Editing a minibinder against a DUF732 protein from Frankiaceae

The target is a DUF732 domain-containing protein from Frankiaceae, and the sequence used here may be just one domain of it. The site spans a helix with several hydrophobic side chains, the end of another helix with the loop that follows it, and the C-terminal tail.

Target sequence: MPASPTADSGDAADTGDAADTSTYVSQFRRQFPDLAEGKTDAQILSDGEADCSDMAASWKMVTPSMGQRYSLGSSTADQAVLYNIALLDMFALCPAR

Starting minibinder, 89 residues: SLRRLFPRRTRRRLRRIIRRLIRYFKRISQKLQAEAAKLAAKTKELEKDPKNKKEAEKVSKEYEETLAKSIIVVHIIFFLWKIYLELAD

This is the structural model for those sequences.
């Protein structure tokens, strides 16, 4: 028998009270594969924690530092990607800190 | 700061309310992102055949509208999180 799909839809990982760094990294790779290419798990996590620090210190959801960090510019598409990164940060990383 | 305006018990209650609101909007954002992903895939499929140009343009517009809604929800979550931080400790 072929292996069953192992895509556990742990999408119900409703653990908003605790950081789950392995879930953050796996979701980052799933949602932003081009940005994740060539990065280690530690690099992805470090970038996400830097995002959290930027957002905690500013009134802007997306900052110039985030754009530089991910090499994304001011186009509408690039800004949407940055906002989606910030959303993942909010779900899996920043509030649990 | 908001921390000085409220006693600790009230701040704890407010933080619980805010966490529930953040979870609520997280679910909305996840649904919008999933819908946007479906619309993007449908647009790409429709663009394979020039006969579907008009429908592809319609679905692409729905994608853009759904994406715009997702951005608004993300800002709501960010604002709630900032208030949550103000009430910490």
């Amino acid at each position: 028998m072929p292996a069953s799909p192992t895509a556990d839809s742990g999408d119900a990982a409703d653990t908003g009270d605790a950081a789950d760094t392995s879930t953050y990294v796996s979701q980052f790779r799933r949602q932003f594969p081009d940005l994740a290419e060539g990065k280690t798990d530690a690099q992805i996590l470090s970038d996400g924690e830097a995002d959290c620090s930027d957002m905690a210190a500013s009134w802007k959801m997306v900052t110039p530092s985030m754009g530089q960090r991910y090499s994304l510019g001011s186009s509408t598409a690039d800004q949407a990607v940055l906002y989606n990164i910030a959303l993942l940060d909010m779900f899996a990383l920043c509030p649990a800190r | 700061s908001l921390r000085r305006l409220f006693p600790r018990r009230t701040r704890r209650r407010l933080r619980r309310i805010i966490r529930r609101l953040i979870r609520y909007f997280k679910r909305i954002s996840q649904k919008l992102q999933a819908e946007a992903a479906k619309l993007a895939a449908k647009t790409k499929e429709l663009e394979k055949d020039p006969k579907n140009k008009k429908e592809a343009e319609k679905v692409s517009k729905e994608y853009e509208e759904t994406l715009a809604k997702s951005i608004i929800v993300v800002h709501i979550i960010f604002f709630l999180w900032k208030i949550y931080l103000e009430l910490a400790d």

All structures here are computed rather than measured, and so is every verdict on whether an edit strengthens, weakens or maintains binding.

In the starting model, the binder's second helix supplies most of the interface. Its V74, H75, I77, F78, W81 and L85 lie against the target, and its K82 hydrogen-bonds to the target's backbone. From the binder's first helix, K26 reaches target F91. Each step edits the parent sequence, meaning the best design so far, and is compared with it. Edits always refer to binder residues.

The first step combines F78V and L85V in the second helix, and the pair ranks level with the parent sequence. F78 lies across target M55, W59, K60 and M61, whereas the smaller valine meets only M61 and M90. V85 gives up the leucine's contact with target A56. The binder shifts, bringing its I22 onto target F91 and its L67 onto target T76 and A77, which may offset the losses. Neither edit is kept.

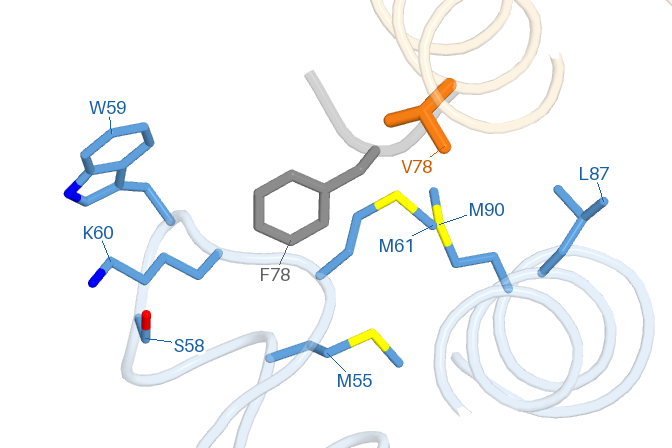
F78V near target M55, W59, K60, M61 and M90, with the old side chain in gray, the new one in orange and target residues in blue. In every panel, a dashed line is a polar contact in that particular model; the text goes by what most predictions agree on, which may be fewer bonds.

L67M and I71L, also in the second helix, together leave the ranking about where it was. Neither original side chain has a steady partner. In a shifted pose, M67 grazes target A80 and L71 rests on target Y83, but binder V74 leaves target L87. These conservative swaps seem to rearrange the packing without improving it, and both are dropped.

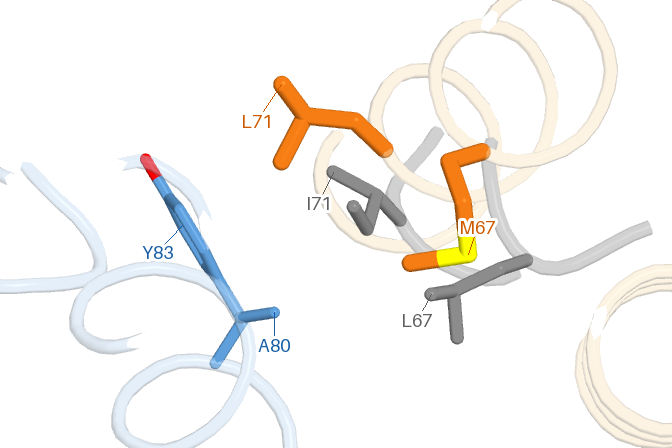
I71L and L67M with target A80 and Y83.

R23S, in the first helix, is neutral in the calculation. Neither arginine nor serine makes lasting contact with the target, so removing the charge here seems to matter little. A hydrogen bond appears between binder H75 and target Y83, but the parent sequence stands.

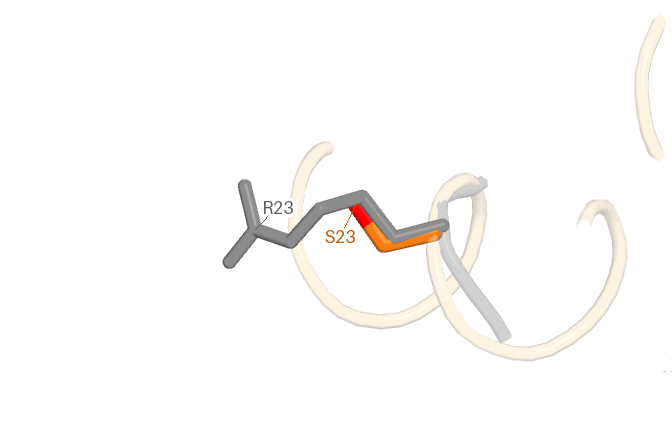
R23S, with the old binder laid onto the new pose and no target residue close enough to draw.

R23K also ranks about the same. Lysine preserves the positive charge and, although the pose moves, finds no partner either. Position 23 appears to lie outside the interface, and arginine stays.

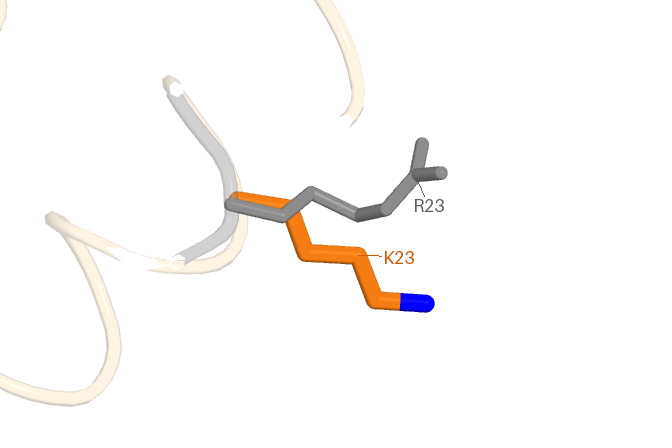
R23K, with the old binder overlaid on the new pose and no target residue within drawing range.

With K26Y, the calculation shows no clear preference. The lysine lies against target F91 and hydrogen-bonds to its backbone, while the tyrosine packs against target L87 instead. As the binder moves, its Q33 gains a hydrogen bond to target N84 and its F78 reaches target M90. The exchange looks roughly even and is not carried forward.

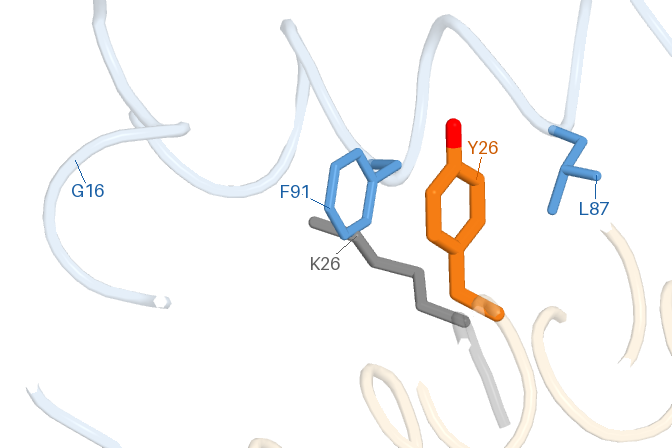
K26Y with target L87 and F91.

F78E ranks alongside the parent sequence. Glutamate loses the ring's packing against target M55, W59 and K60, but stays against M61 and hydrogen-bonds to its backbone. That bond, along with new contacts from binder I22, K26 and L67 in a shifted pose, may make up for the missing ring. Phenylalanine is retained.

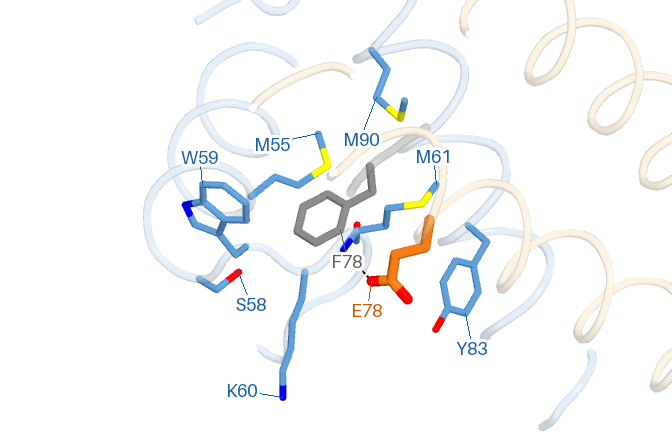
F78E among target M55, W59, K60 and M61.

L85F makes little difference to the ranking. The larger side chain moves from target A56 to A96 in the tail, and the pose changes. Binder I22, Q33 and L67 gain contacts, while binder W81 comes away from target M55, A56 and C94. Extra hydrophobic bulk brings no apparent net benefit, so the edit is set aside.

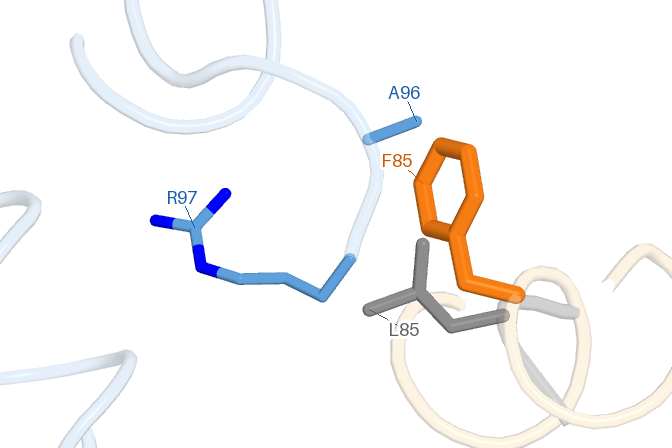
L85F near target A96 and R97, with the old binder laid onto the new pose.

F78D is disfavored by the calculation. The ring's packing on the target's M55 and loop is removed, and the variant yields no reliable binding geometry. Charge alone cannot be the reason, since glutamate is tolerated. Aspartate is one carbon shorter and may be unable to reach the backbone of target M61 in the same way.

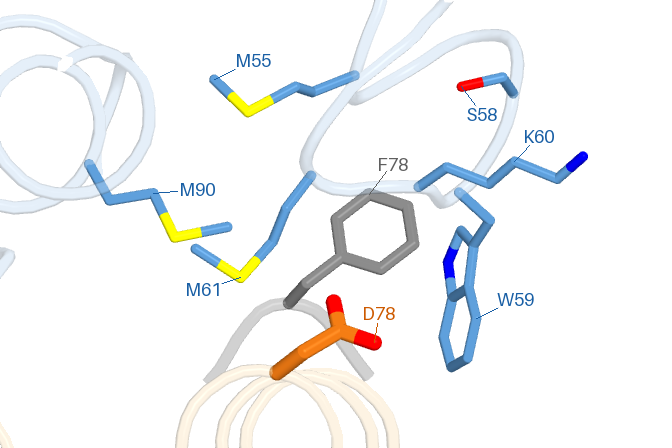
F78D with target M55, W59, K60 and M61.

I71W ranks worse than the parent sequence. The isoleucine has no steady contact, and with tryptophan the complex cannot be modelled confidently. Since leucine at this position can lie against target Y83, a plausible reading is that there is room beside the target helix for a medium side chain but too little for an indole.

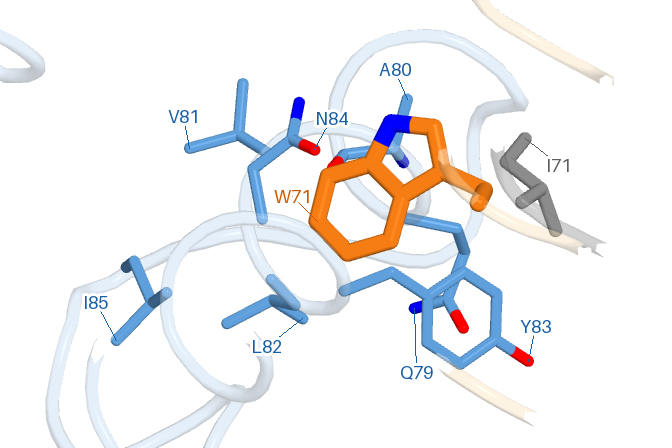
I71W, with the variant laid onto the earlier design's pose, near target Q79, A80, Y83 and N84.

The calculation disfavors F78K. Its placement on the target is uncertain, so there are no new contacts to interpret. Lysine lacks the ring's broad hydrophobic face and cannot accept a backbone hydrogen bond as glutamate does, so it may have no way to offset the lost packing.

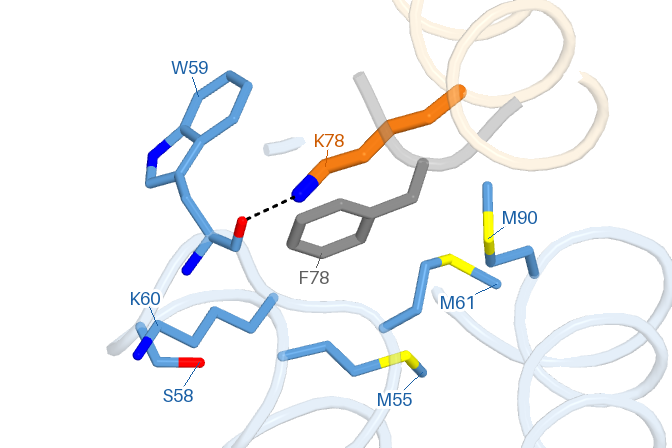
F78K with target M55, W59, K60 and M61.

L85N is favored by the calculation. Leucine packs against target A56, whereas asparagine only brushes A96 and R97 in the target's tail, and binder F78 extends its contacts to target M90. Neither valine, tried in a pair, nor phenylalanine brought a gain here. A small polar group may better suit this spot beside a charged chain end, though such light contacts explain little. L85N enters the parent sequence.

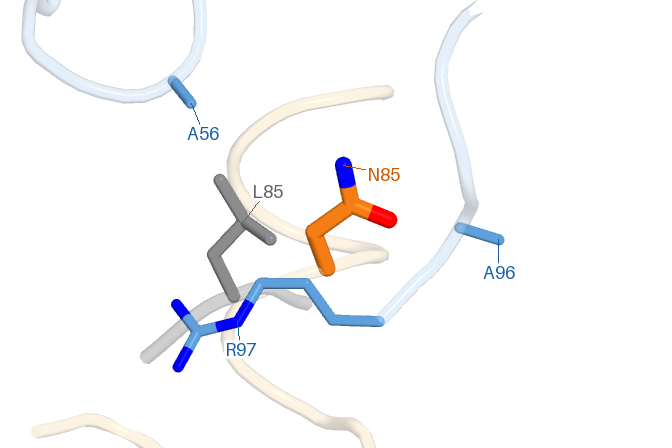
L85N with target A56, A96 and R97.

Q33E and F78D together rank far worse. In the parent sequence, Q33 hydrogen-bonds to target N84 and F78 covers the patch from target M55 to M90. The variant has no dependable pose. F78D was already disfavored alone on the earlier parent sequence. Replacing the Q33 amide with an acid may add to the damage, but that edit is not tested separately.

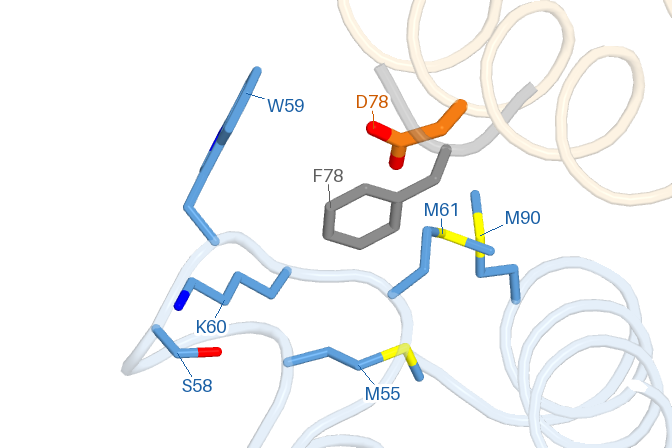
F78D with target M55, W59, K60, M61 and M90.

A88R, in the loop at the binder's C-terminus, ranks much like the parent sequence. Alanine sits against target R97, while arginine makes only glancing contact with it. Two positive side chains have little reason to associate, and near the chain ends they can probably avoid each other cheaply. Alanine stays.

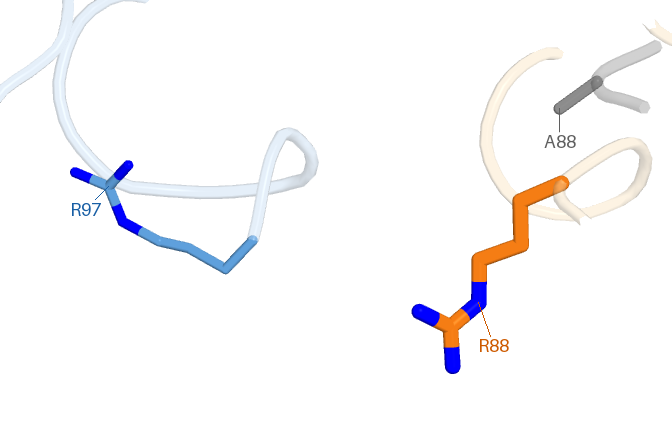
A88R beside target R97.

The pairing of S29Y in the first helix with W81I in the second is disfavored. Serine only skims target L87, whereas tyrosine packs against it and hydrogen-bonds to target N84. Meanwhile, isoleucine keeps the tryptophan's contact with target M90 but loses M55 and C94, and the pose shifts. Losing the large ring may outweigh the tyrosine's gains, although the two effects cannot be separated.

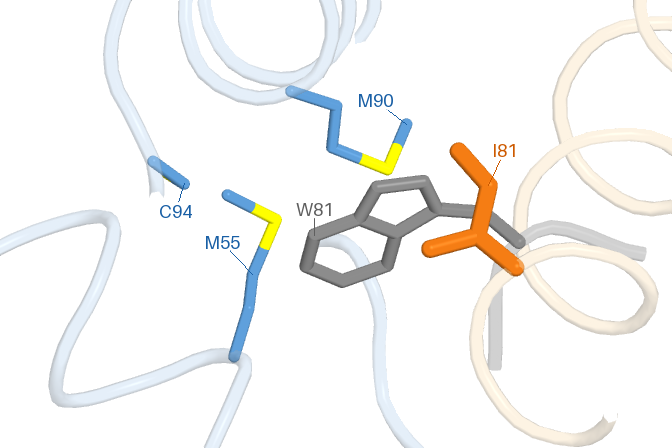
W81I with target M55, M90 and C94.

R8F leaves the ranking essentially unchanged. Neither side chain at this early position in the first helix holds a contact with the target. An aromatic ring offers little without a surface to lie against, and the edit is not kept.

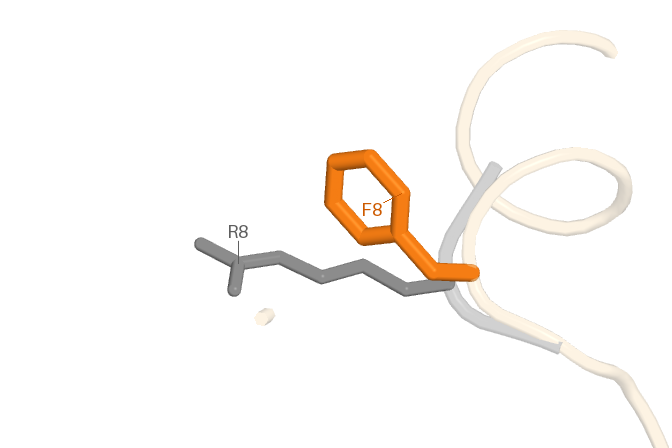
R8F, with the old binder laid onto the new pose and no target residue near enough to show.

H75Q ranks far better than the parent sequence. Both histidine and glutamine pack against target Y83 and hydrogen-bond to it, so the partner is the same. The differences appear nearby, where binder L67 gains target T76 and binder I71 gains target Q79. The more flexible glutamine may hold its bond while letting the helices settle together, though the contacts do not fully account for so large a gain. H75Q is carried forward.

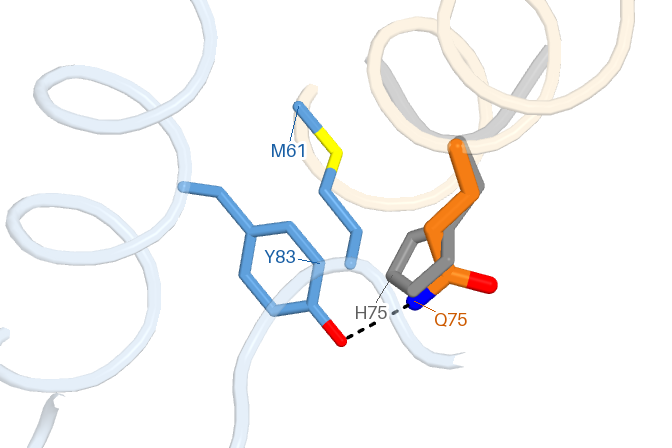
H75Q with target M61 and Y83.

K82I is disfavored by the calculation. The lysine lies along target W59 and hydrogen-bonds to the backbone of target M55, A56 and S58. Carbonyls exposed at the end of a helix are natural partners for its positive amino group. Isoleucine can make none of these bonds and has no steady contact, and binder F78 also loses target M55. A new hydrogen bond from binder E64 to target T76 apparently does not compensate.

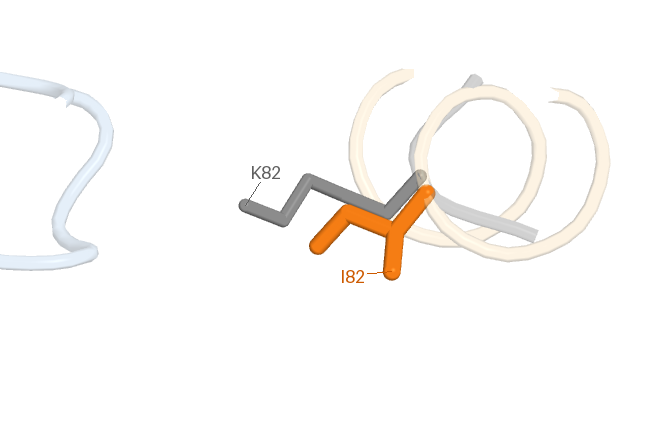
K82I, with the old binder overlaid on the new pose and no target residue close enough to draw.

L67P ranks far worse. Leucine now packs against target T76, A77 and A80, and proline retains T76 and A77. That modest loss seems too small to explain the outcome. More likely, proline disturbs the binder's second helix, because it lacks the backbone NH needed for helical hydrogen bonding.

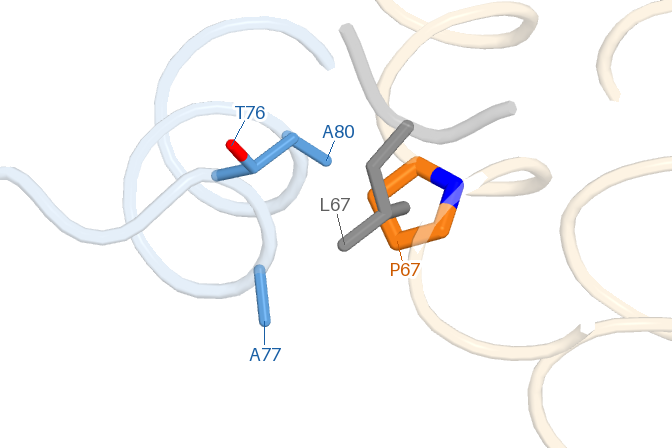
L67P with target T76, A77 and A80.

K26F and Y63V together are favored by the calculation. The lysine at this point packs only against target F91, while phenylalanine spans both L87 and F91, a good chemical match for that hydrophobic surface. In the second helix, valine gives up the tyrosine's faint contact with target A77. Binder L67 loses target T76, and binder I77 loses target F91. The new ring is an appealing explanation, but neither edit is tested alone, and K26Y was neutral earlier. Both edits are kept.

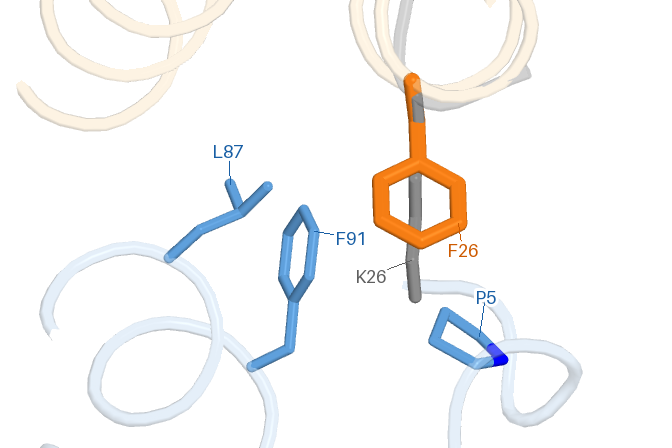
K26F with target P5, L87 and F91.

The resulting design is the best overall. It carries L85N, H75Q, K26F and Y63V, ranks far better than the starting design, and has a confidently predicted interface.

Final sequence: SLRRLFPRRTRRRLRRIIRRLIRYFFRISQKLQAEAAKLAAKTKELEKDPKNKKEAEKVSKEVEETLAKSIIVVQIIFFLWKIYNELAD

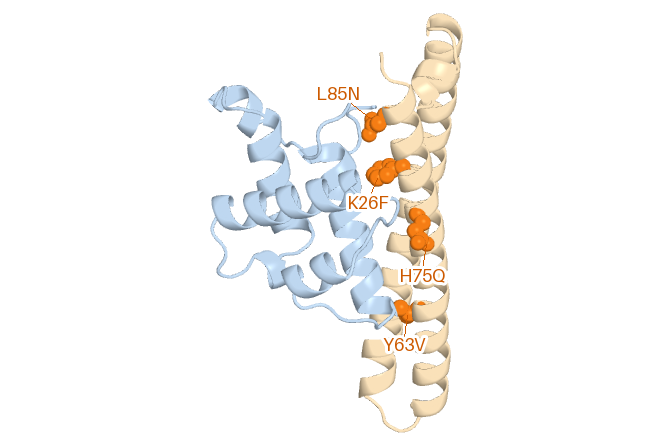
The final complex, with the target in pale blue, the binder in pale orange and side chains that differ from the start as orange spheres.

Against this target, the predictions favor a hydrophobic face supported by well-placed polar groups. Along the target helix, binder L67, I71, V74 and I77 provide aliphatic packing from A77 to L87, while binder I22 and F26 cover target F91. Glutamine at binder position 75, bonded to target Y83, gives the largest predicted gain from one edit. Binder Q33 adds a hydrogen bond to target N84.

Around the target's loop and tail, the models favor keeping lysine at binder position 82 for the backbone of M55, A56 and S58. Aromatic residues at binder positions 78 and 81 cover the target's methionines and C94, although 78 tolerates glutamate and the case for W81 rests on a paired edit. A small polar side chain is preferred at binder position 85, near target R97, while positions 8, 23 and 88 are indifferent to the edits tried. The calculations argue against proline at binder position 67, tryptophan at 71, aspartate or lysine at 78, and replacing the lysine at 82 with isoleucine.